# Side-chain replacements in a minibinder directed at RuvC

The starting design was a 63-residue minibinder modelled against the Holliday junction resolvase RuvC from Bacillales, with all three of its helices touching the target. All structures and binding outcomes described here were predicted by computation, and none was measured experimentally.

Target sequence, possibly a single domain of the protein: MRRYIGIDPSTLAGLVELDQDGNVIQAFELQAPKVEEVGLPAELERINWIVEKLEESIFGAGNWGDSINIAIETFAYGAKGKFVAQMYGIGWMLRDALPEYIDVTPTELKKFASGKGTMKKDSLSVEIFKRWGFEHKSDNVRDAYVLAQIARAMHEPVKLTSFQQEIIDALKNPGKPKLRKGKKERVG

Starting binder sequence: MSRFDFDEFFRDRRHGPRDWRDHLEDLLDFIAALFASDASDEEKEFALLLLEFFLKKRGVIPR

Here is the predicted structure of the unmutated complex.
Amino acid sequence: MRRYIGIDPSTLAGLVELDQDGNVIQAFELQAPKVEEVGLPAELERINWIVEKLEESIFGAGNWGDSINIAIETFAYGAKGKFVAQMYGIGWMLRDALPEYIDVTPTELKKFASGKGTMKKDSLSVEIFKRWGFEHKSDNVRDAYVLAQIARAMHEPVKLTSFQQEIIDALKNPGKPKLRKGKKERVG
Amino acid sequence: MSRFDFDEFFRDRRHGPRDWRDHLEDLLDFIAALFASDASDEEKEFALLLLEFFLKKRGVIPR
């Protein structure tokens, strides 16, 4: 079975899984339990709980012979207020827990769904429905759905528009040099 | 101090799979960039708590 998973990492995390045919296998929004303690250690515990639950939803049913392809939205900008620690914590902990994944920017997500890199949430919701017939009340689940379709388009013979193909081509061939690549590169 | 640019940081770091040492190296680069920015003391403190979590998880330091 080939599994395609999109994750929108936040304290209101979205996850969508598709099979190889694009059928929704699971779709949910996950919120950490409310705790009375405040401060950085309490935030770390809530974030760790979210990551553990996401990990369980991906690997808890077993995966012998399954291929798992994961797309994660790059860190949401916490430019608005004091949620930066939550963005860092979820982003790094989730990526450390996953064996393989692809990062997708919010701009790439919006362009794949609509042809435009900037778009209001209501308009994006309409584009997602028009393109795939998918509906959900949660913005985070809708974003995770697009990410799962991107992961699927990377590996399945999906019909793509020209703007979708541009996104997939860029993801397959990043074409960027790393500053310290020679020190870390290994054969085999 | 310059403002931290998340888009620029992640533009070159988008793919897995990675060895956990590659993830740790990216986290260390992130922390270095964060400390060179105008990020708050609270943000910087959290980044260090996150590093401690990773090191404990990987057995580099005791729990």

In the binder's first helix, F6, F9 and F10 lay against the target loop from T74 to Y77 and the target aromatics Y88 and W92. The binder's following loop ran alongside target Y101 to D103, with binder R14 forming a salt bridge to target E108. The second helix crossed target Y88, W92 and R95. The third presented F46, L49, L50, F53 and F54 to a largely nonpolar target surface that included L40, L44, G89 and M93, while binder K57 and R58 paired with target D96. Each round modified the best design so far, termed the template.

Round 1. Carrying L to A at position 49 and F to L at position 54, the binder was predicted to bind better than the starting design. In the third helix, A49 still reached target L40, while L54 kept target M93 and D96 but no longer touched W92. Binder D5 and F6 gained hydrogen bonds to target Y77, and binder K57 lost its salt bridge. Smaller side chains may have let the binder settle more comfortably, although neither replacement could be credited alone. The variant became the template.

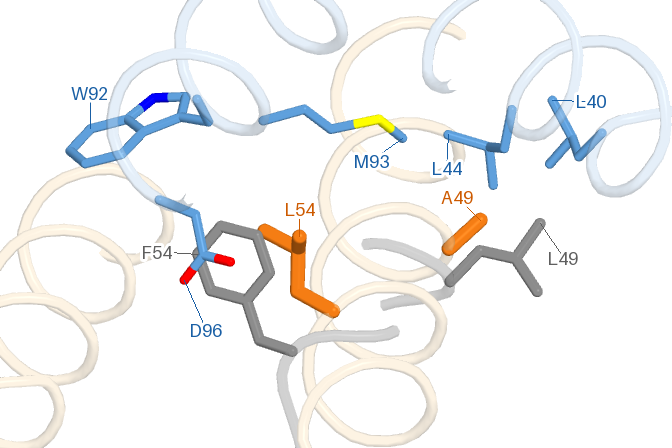
F to L at position 54 and L to A at position 49, with old side chains in gray, new ones in orange, and target L40, L44, W92, M93 and D96 in blue. These views use one predicted model apiece and draw its polar contacts as dashes; the text follows the consensus of the predictions, so the two can differ.

Round 2. The next replacement was R to E at position 21. Relative to the template, predicted affinity was raised, and E21 was carried forward. Neither residue at this second-helix position made a lasting contact with the target, so direct contacts did not explain the gain. A longer-range attraction to the target's basic C-terminal tail was one possibility.

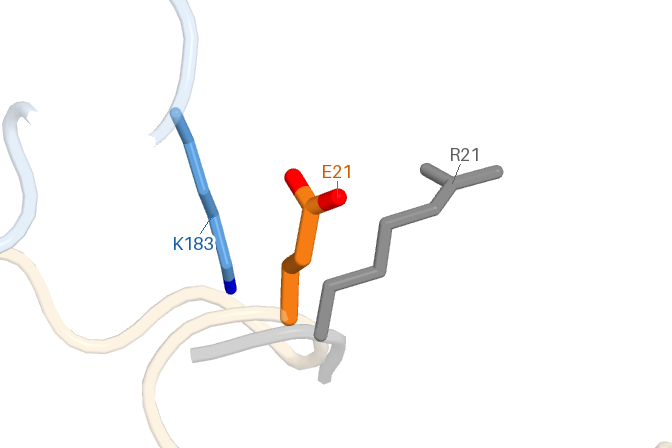
R to E at position 21, shown with target K183.

Round 3. Following F to P at position 6 and L to A at position 34, the complex showed greatly impaired predicted binding, and the template was retained. In the first helix, P6 still met target F75, A76 and Y77, but lost the phenylalanine's contacts with M87 and Y88 and its backbone hydrogen bond to Y77. In the second helix, A34 still touched target Y88. Proline lacks both an aromatic ring and an amide hydrogen, which could account for the decline, although the shorter residue at 34 may have contributed.

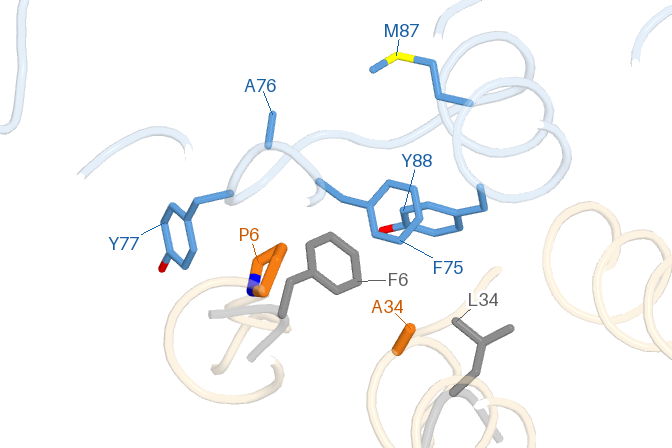
F to P at position 6 and L to A at position 34, with target F75, A76, Y77, M87 and Y88.

Round 4. With the template as the baseline, D to T at position 7 lowered computed affinity and was not kept. Both residues rested against target T105 from the first helix. Elsewhere, new hydrogen bonds appeared while binder F30 lost target F75. The contacts gave no clear cause, though the loss of charge or threonine's poorer fit to a helix might have mattered.

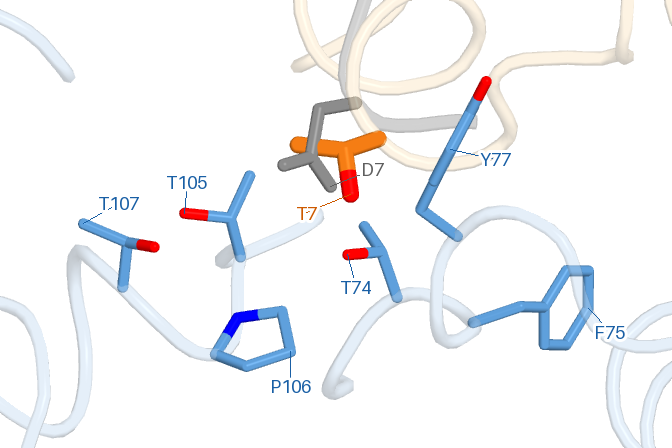
D to T at position 7, with target residues including F75, Y77 and T105.

Round 5. In predicted binding, the variant with R to L at position 14 was impaired, and it was set aside. This loop arginine had touched target I102 and L171, hydrogen-bonded to the D103 backbone and paired with E108. Leucine instead lay against target R95 and D103, and the binder moved on the target. A nonpolar side chain could not reproduce the polar links, which probably helped to locate the loop.

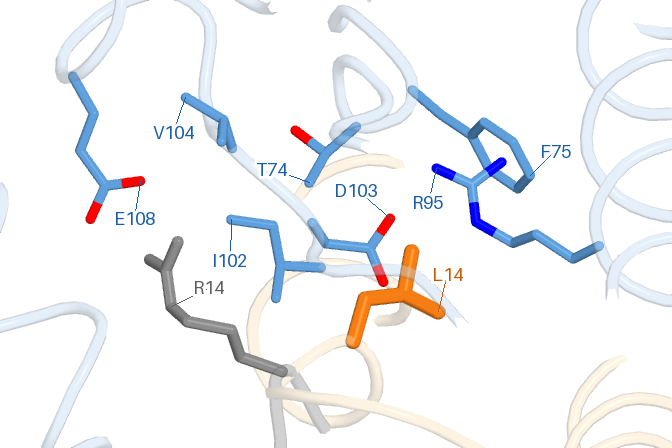
R to L at position 14, with target residues including R95, I102, D103 and E108.

Round 6. Carrying D to N at position 5, the binder was essentially unchanged in predicted binding, so the template kept D5. Just ahead of the first helix, either residue hydrogen-bonded to target Y77. That interaction appeared to need a polar group but no formal charge.

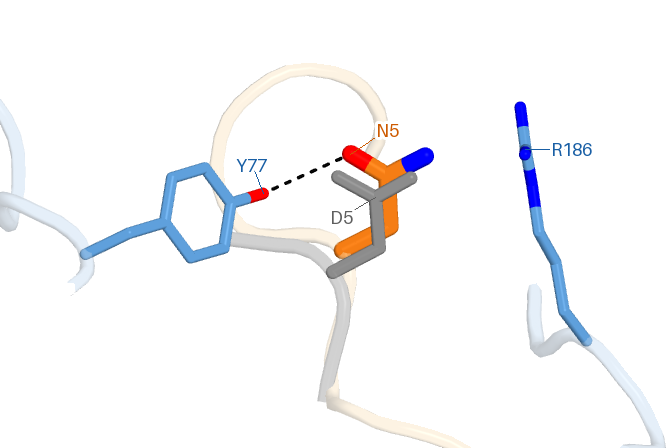
D to N at position 5, with target Y77 and R186.

Round 7. A to I at position 49 was combined with L to K at position 50. Relative to the template, predicted affinity was sharply lowered, and neither was kept. The variant could not be placed reliably on the target, leaving its contacts unknown. In the template, A49 touched target L40, and L50 sat among target L44, G89, W92 and M93. Burying a lysine charge in that hydrophobic patch was a likely penalty, but its effect was not separated from that of the isoleucine.

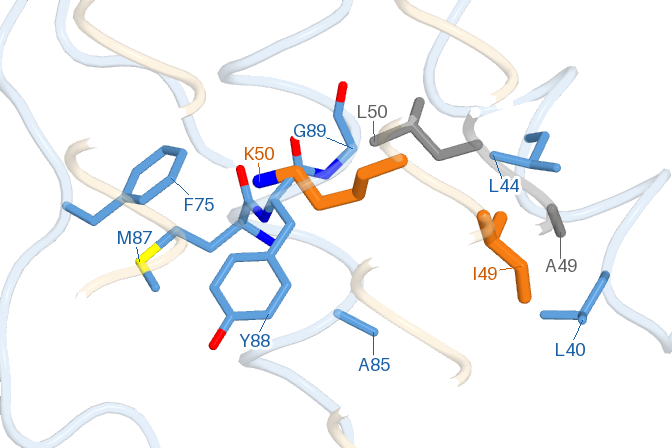
L to K at position 50 and A to I at position 49, with the variant laid onto the template's pose beside target residues including L40, L44, Y88 and G89.

Round 8. Following R to H at position 14, the modelled complex showed impaired binding, and the template stood. Histidine kept contact with target L171, but offered E108 a hydrogen bond in place of the salt bridge and lost I102 and the D103 backbone. Binder D29 also lost a salt bridge to target K178. Together with the leucine result, this suggested that arginine's reach and charge mattered beyond polarity alone.

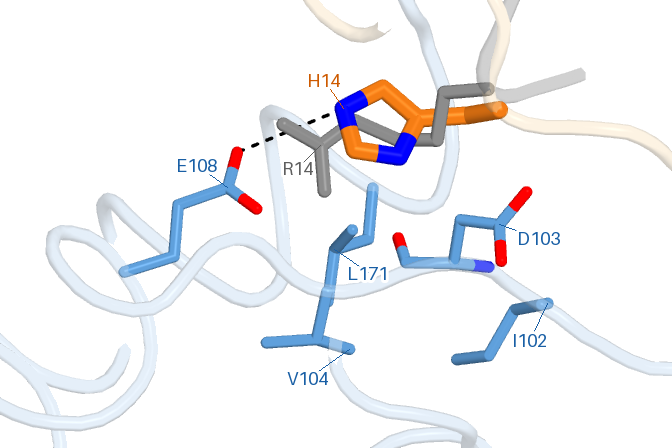
R to H at position 14, with target I102, D103, V104, E108 and L171.

Round 9. With the template as the baseline, F to R at position 4 and F to A at position 53 greatly lowered predicted affinity, and both were dropped. Near the binder's N-terminus, F4 had only grazed target Y77, whereas R4 made a backbone hydrogen bond to it. In the third helix, F53 had covered target L44, E45, N48 and M93, whereas alanine merely brushed L44 and M93. The lost aromatic packing seemed the likelier cause, though this round did not isolate it.

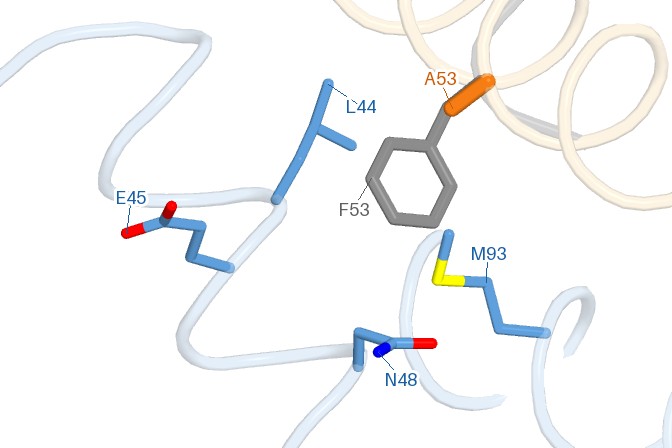
F to A at position 53, with target L44, E45, N48 and M93.

Round 10. In computed binding, the variant with D to E at position 7 and E to D at position 25 was impaired, and the template remained. The longer E7 kept target T105, reached P106 and hydrogen-bonded to T107. The shorter D25, in the second helix, gave up a salt bridge to target R180 and scarcely reached K178. The lost ion pair may have outweighed the new contacts, or glutamate may itself have suited position 7 poorly.

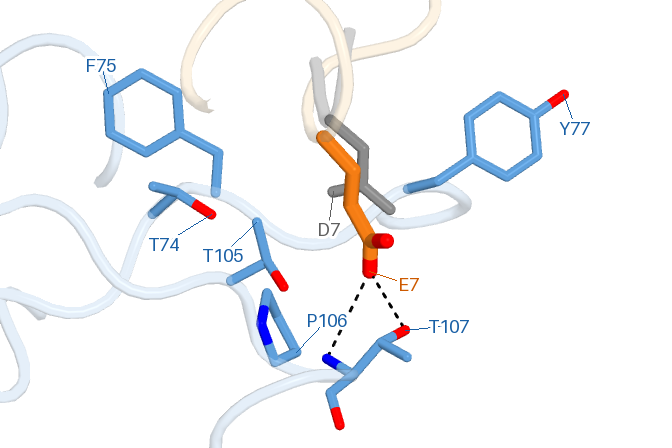
D to E at position 7, with target residues including T105, P106 and T107.

Round 11. Carrying L to Y at position 27, the binder was predicted to bind less well than the template and was not taken further. Both side chains met target W92 from the second helix. The binder's loop gained backbone hydrogen bonds, while its R14 lost target I102. These changes did not clearly explain the outcome, although a bulky, more polar ring may have fitted less well beside the tryptophan.

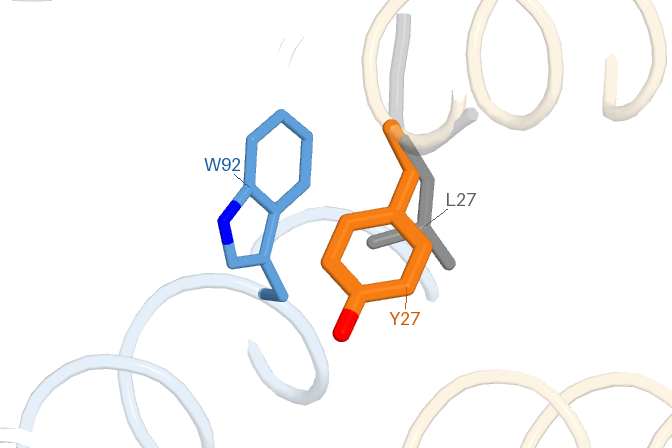
L to Y at position 27, with target W92.

Round 12. The next replacement was H to F at position 23. Relative to the template, predicted affinity was raised, and the variant became the new template. This second-helix residue lost a hydrogen bond to the backbone of target D96, but stayed against R95 and D96 and now also reached W92. In the loop, binder R14 gained a backbone pairing with target D103, and binder P17 met target Y101. Nonpolar contact with the tryptophan was plausibly worth more than the histidine's hydrogen bond.

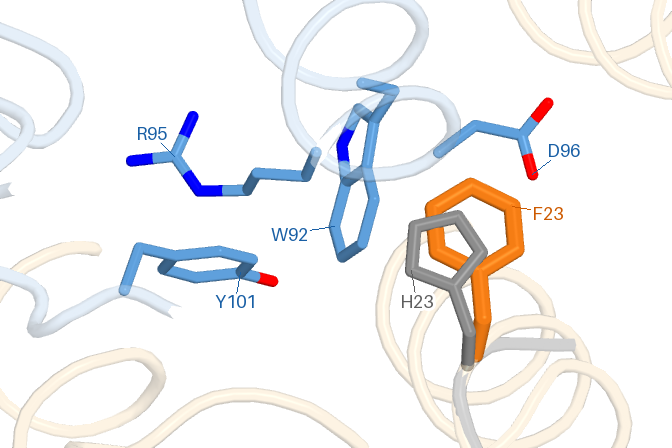
H to F at position 23, with target W92, R95, D96 and Y101.

Round 13. Following D to G at position 7, the complex showed severely impaired predicted binding, so D7 was retained. In this template, aspartate touched target Y77 and T105 and made a backbone hydrogen bond to Y77. Glycine only skimmed target F75 and T105, and binder D5 and F6 also lost their hydrogen bonds to target Y77. Its flexibility and lack of a side chain may have loosened the start of the first helix.

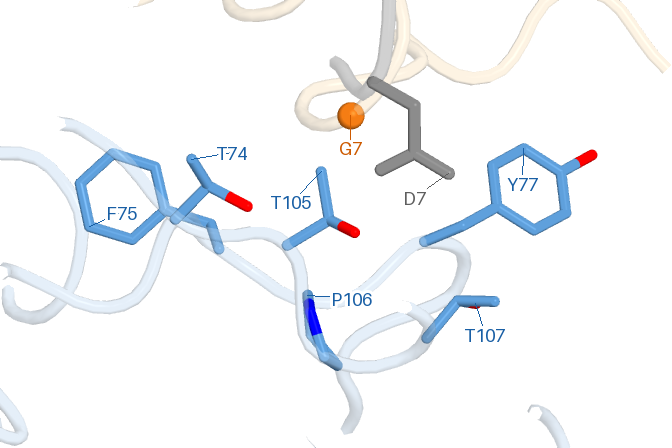
D to G at position 7, with target residues including F75, Y77 and T105.

Round 14. With the template as the baseline, E to D at position 21 kept computed affinity at about the same level, and E21 stayed. Neither acid had a persistent partner on the target. Indifference to length was consistent with the earlier gain arising from charge.

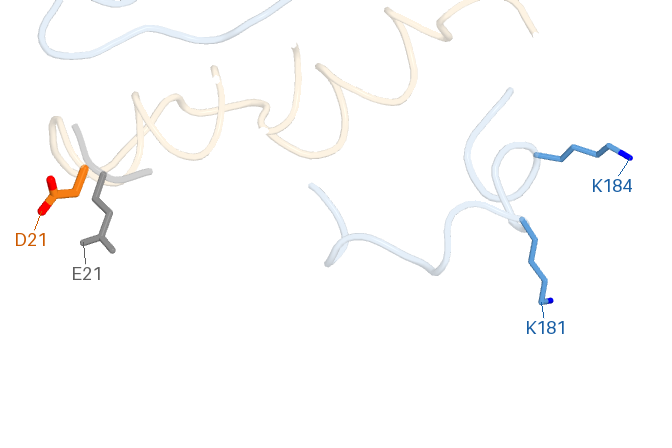
E to D at position 21, with target K181 and K184.

Round 15. In predicted binding, the variant with F to Y at position 30 was strongly impaired, and it was discarded. From the second helix, F30 had contacted target F75, Y88 and W92. Tyrosine lost F75, and binder D5 and F6 lost their hydrogen bonds to target Y77. The added hydroxyl was probably hard to accommodate in this aromatic cluster and may have disturbed the adjoining target loop.

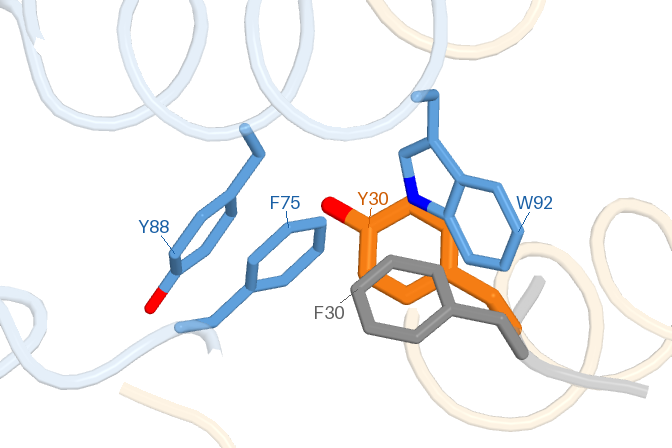
F to Y at position 30, with target F75, Y88 and W92.

Round 16. Carrying R to L at position 14 and F to G at position 30, the binder was predicted to bind far less well than the template, which was kept. L14 exchanged the arginine's partners for target W92 and R95, G30 retained only a faint contact with target Y88, and the binder changed its placement. Leucine had already been unfavorable alone on an earlier template, and removing the aromatic ring probably compounded the loss.

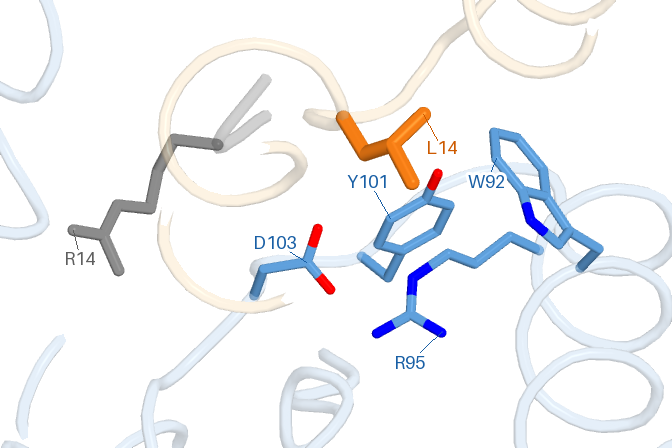
R to L at position 14, with the old binder laid onto the new pose beside target W92, R95, Y101 and D103.

Round 17. The next replacement was F to N at position 53. Relative to the template, predicted affinity was lowered, and F53 was retained. Asparagine touched target L44 but lost E45, N48 and M93, while binder F10 lost target W92 and R95. As with the alanine-containing variant, the result suggested that this site favored a broad hydrophobic side chain.

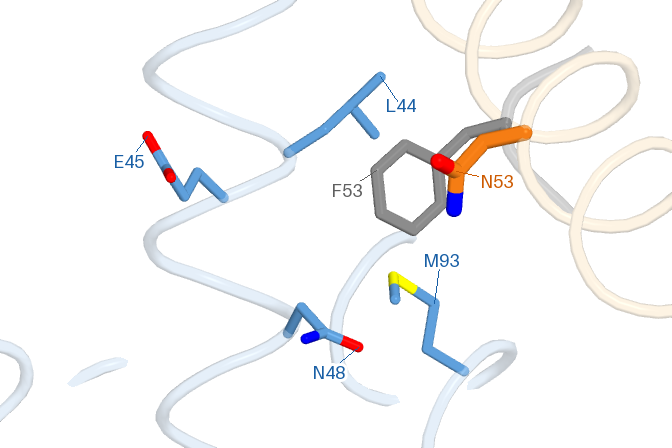
F to N at position 53, with target L44, E45, N48 and M93.

The highest-ranked design was that of round 12, carrying R to E at position 21, H to F at position 23, L to A at position 49 and F to L at position 54. It was predicted to bind far better than the starting design, and its interface was modelled with confidence.

Final binder sequence: MSRFDFDEFFRDRRHGPRDWEDFLEDLLDFIAALFASDASDEEKEFALALLEFLLKKRGVIPR

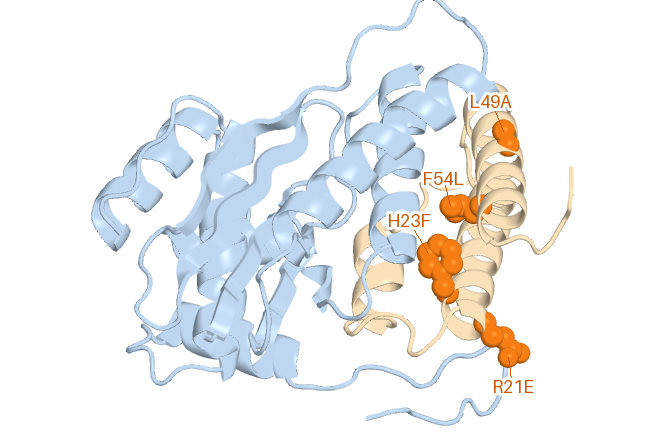
The whole final complex, with the target in pale blue, the binder in pale orange and the side chains that differ from the start as orange spheres.

Overall, the predictions favored a hydrophobic binder face built around target F75, Y88, W92 and M93. It was carried by phenylalanines at binder positions 6, 23, 30 and 53 and leucines at 27 and 50, although the evidence for 6 and 50 came only from paired replacements. Binder F9, F10 and F46 also lined this face but were never varied, and the smaller A49 and L54 were favored as a pair. Around that core, the predictions favored arginine at 14, reaching target D103 and E108, and aspartate at 7, beside target Y77 and T105. Aspartate or asparagine served at 5, and either acid at 21. They disfavored tyrosine at 27 or 30, leucine or histidine at 14, threonine or glycine at 7, and small side chains at 53. With less certainty, they also argued against proline at 6, glycine at 30 and a buried charge at 50.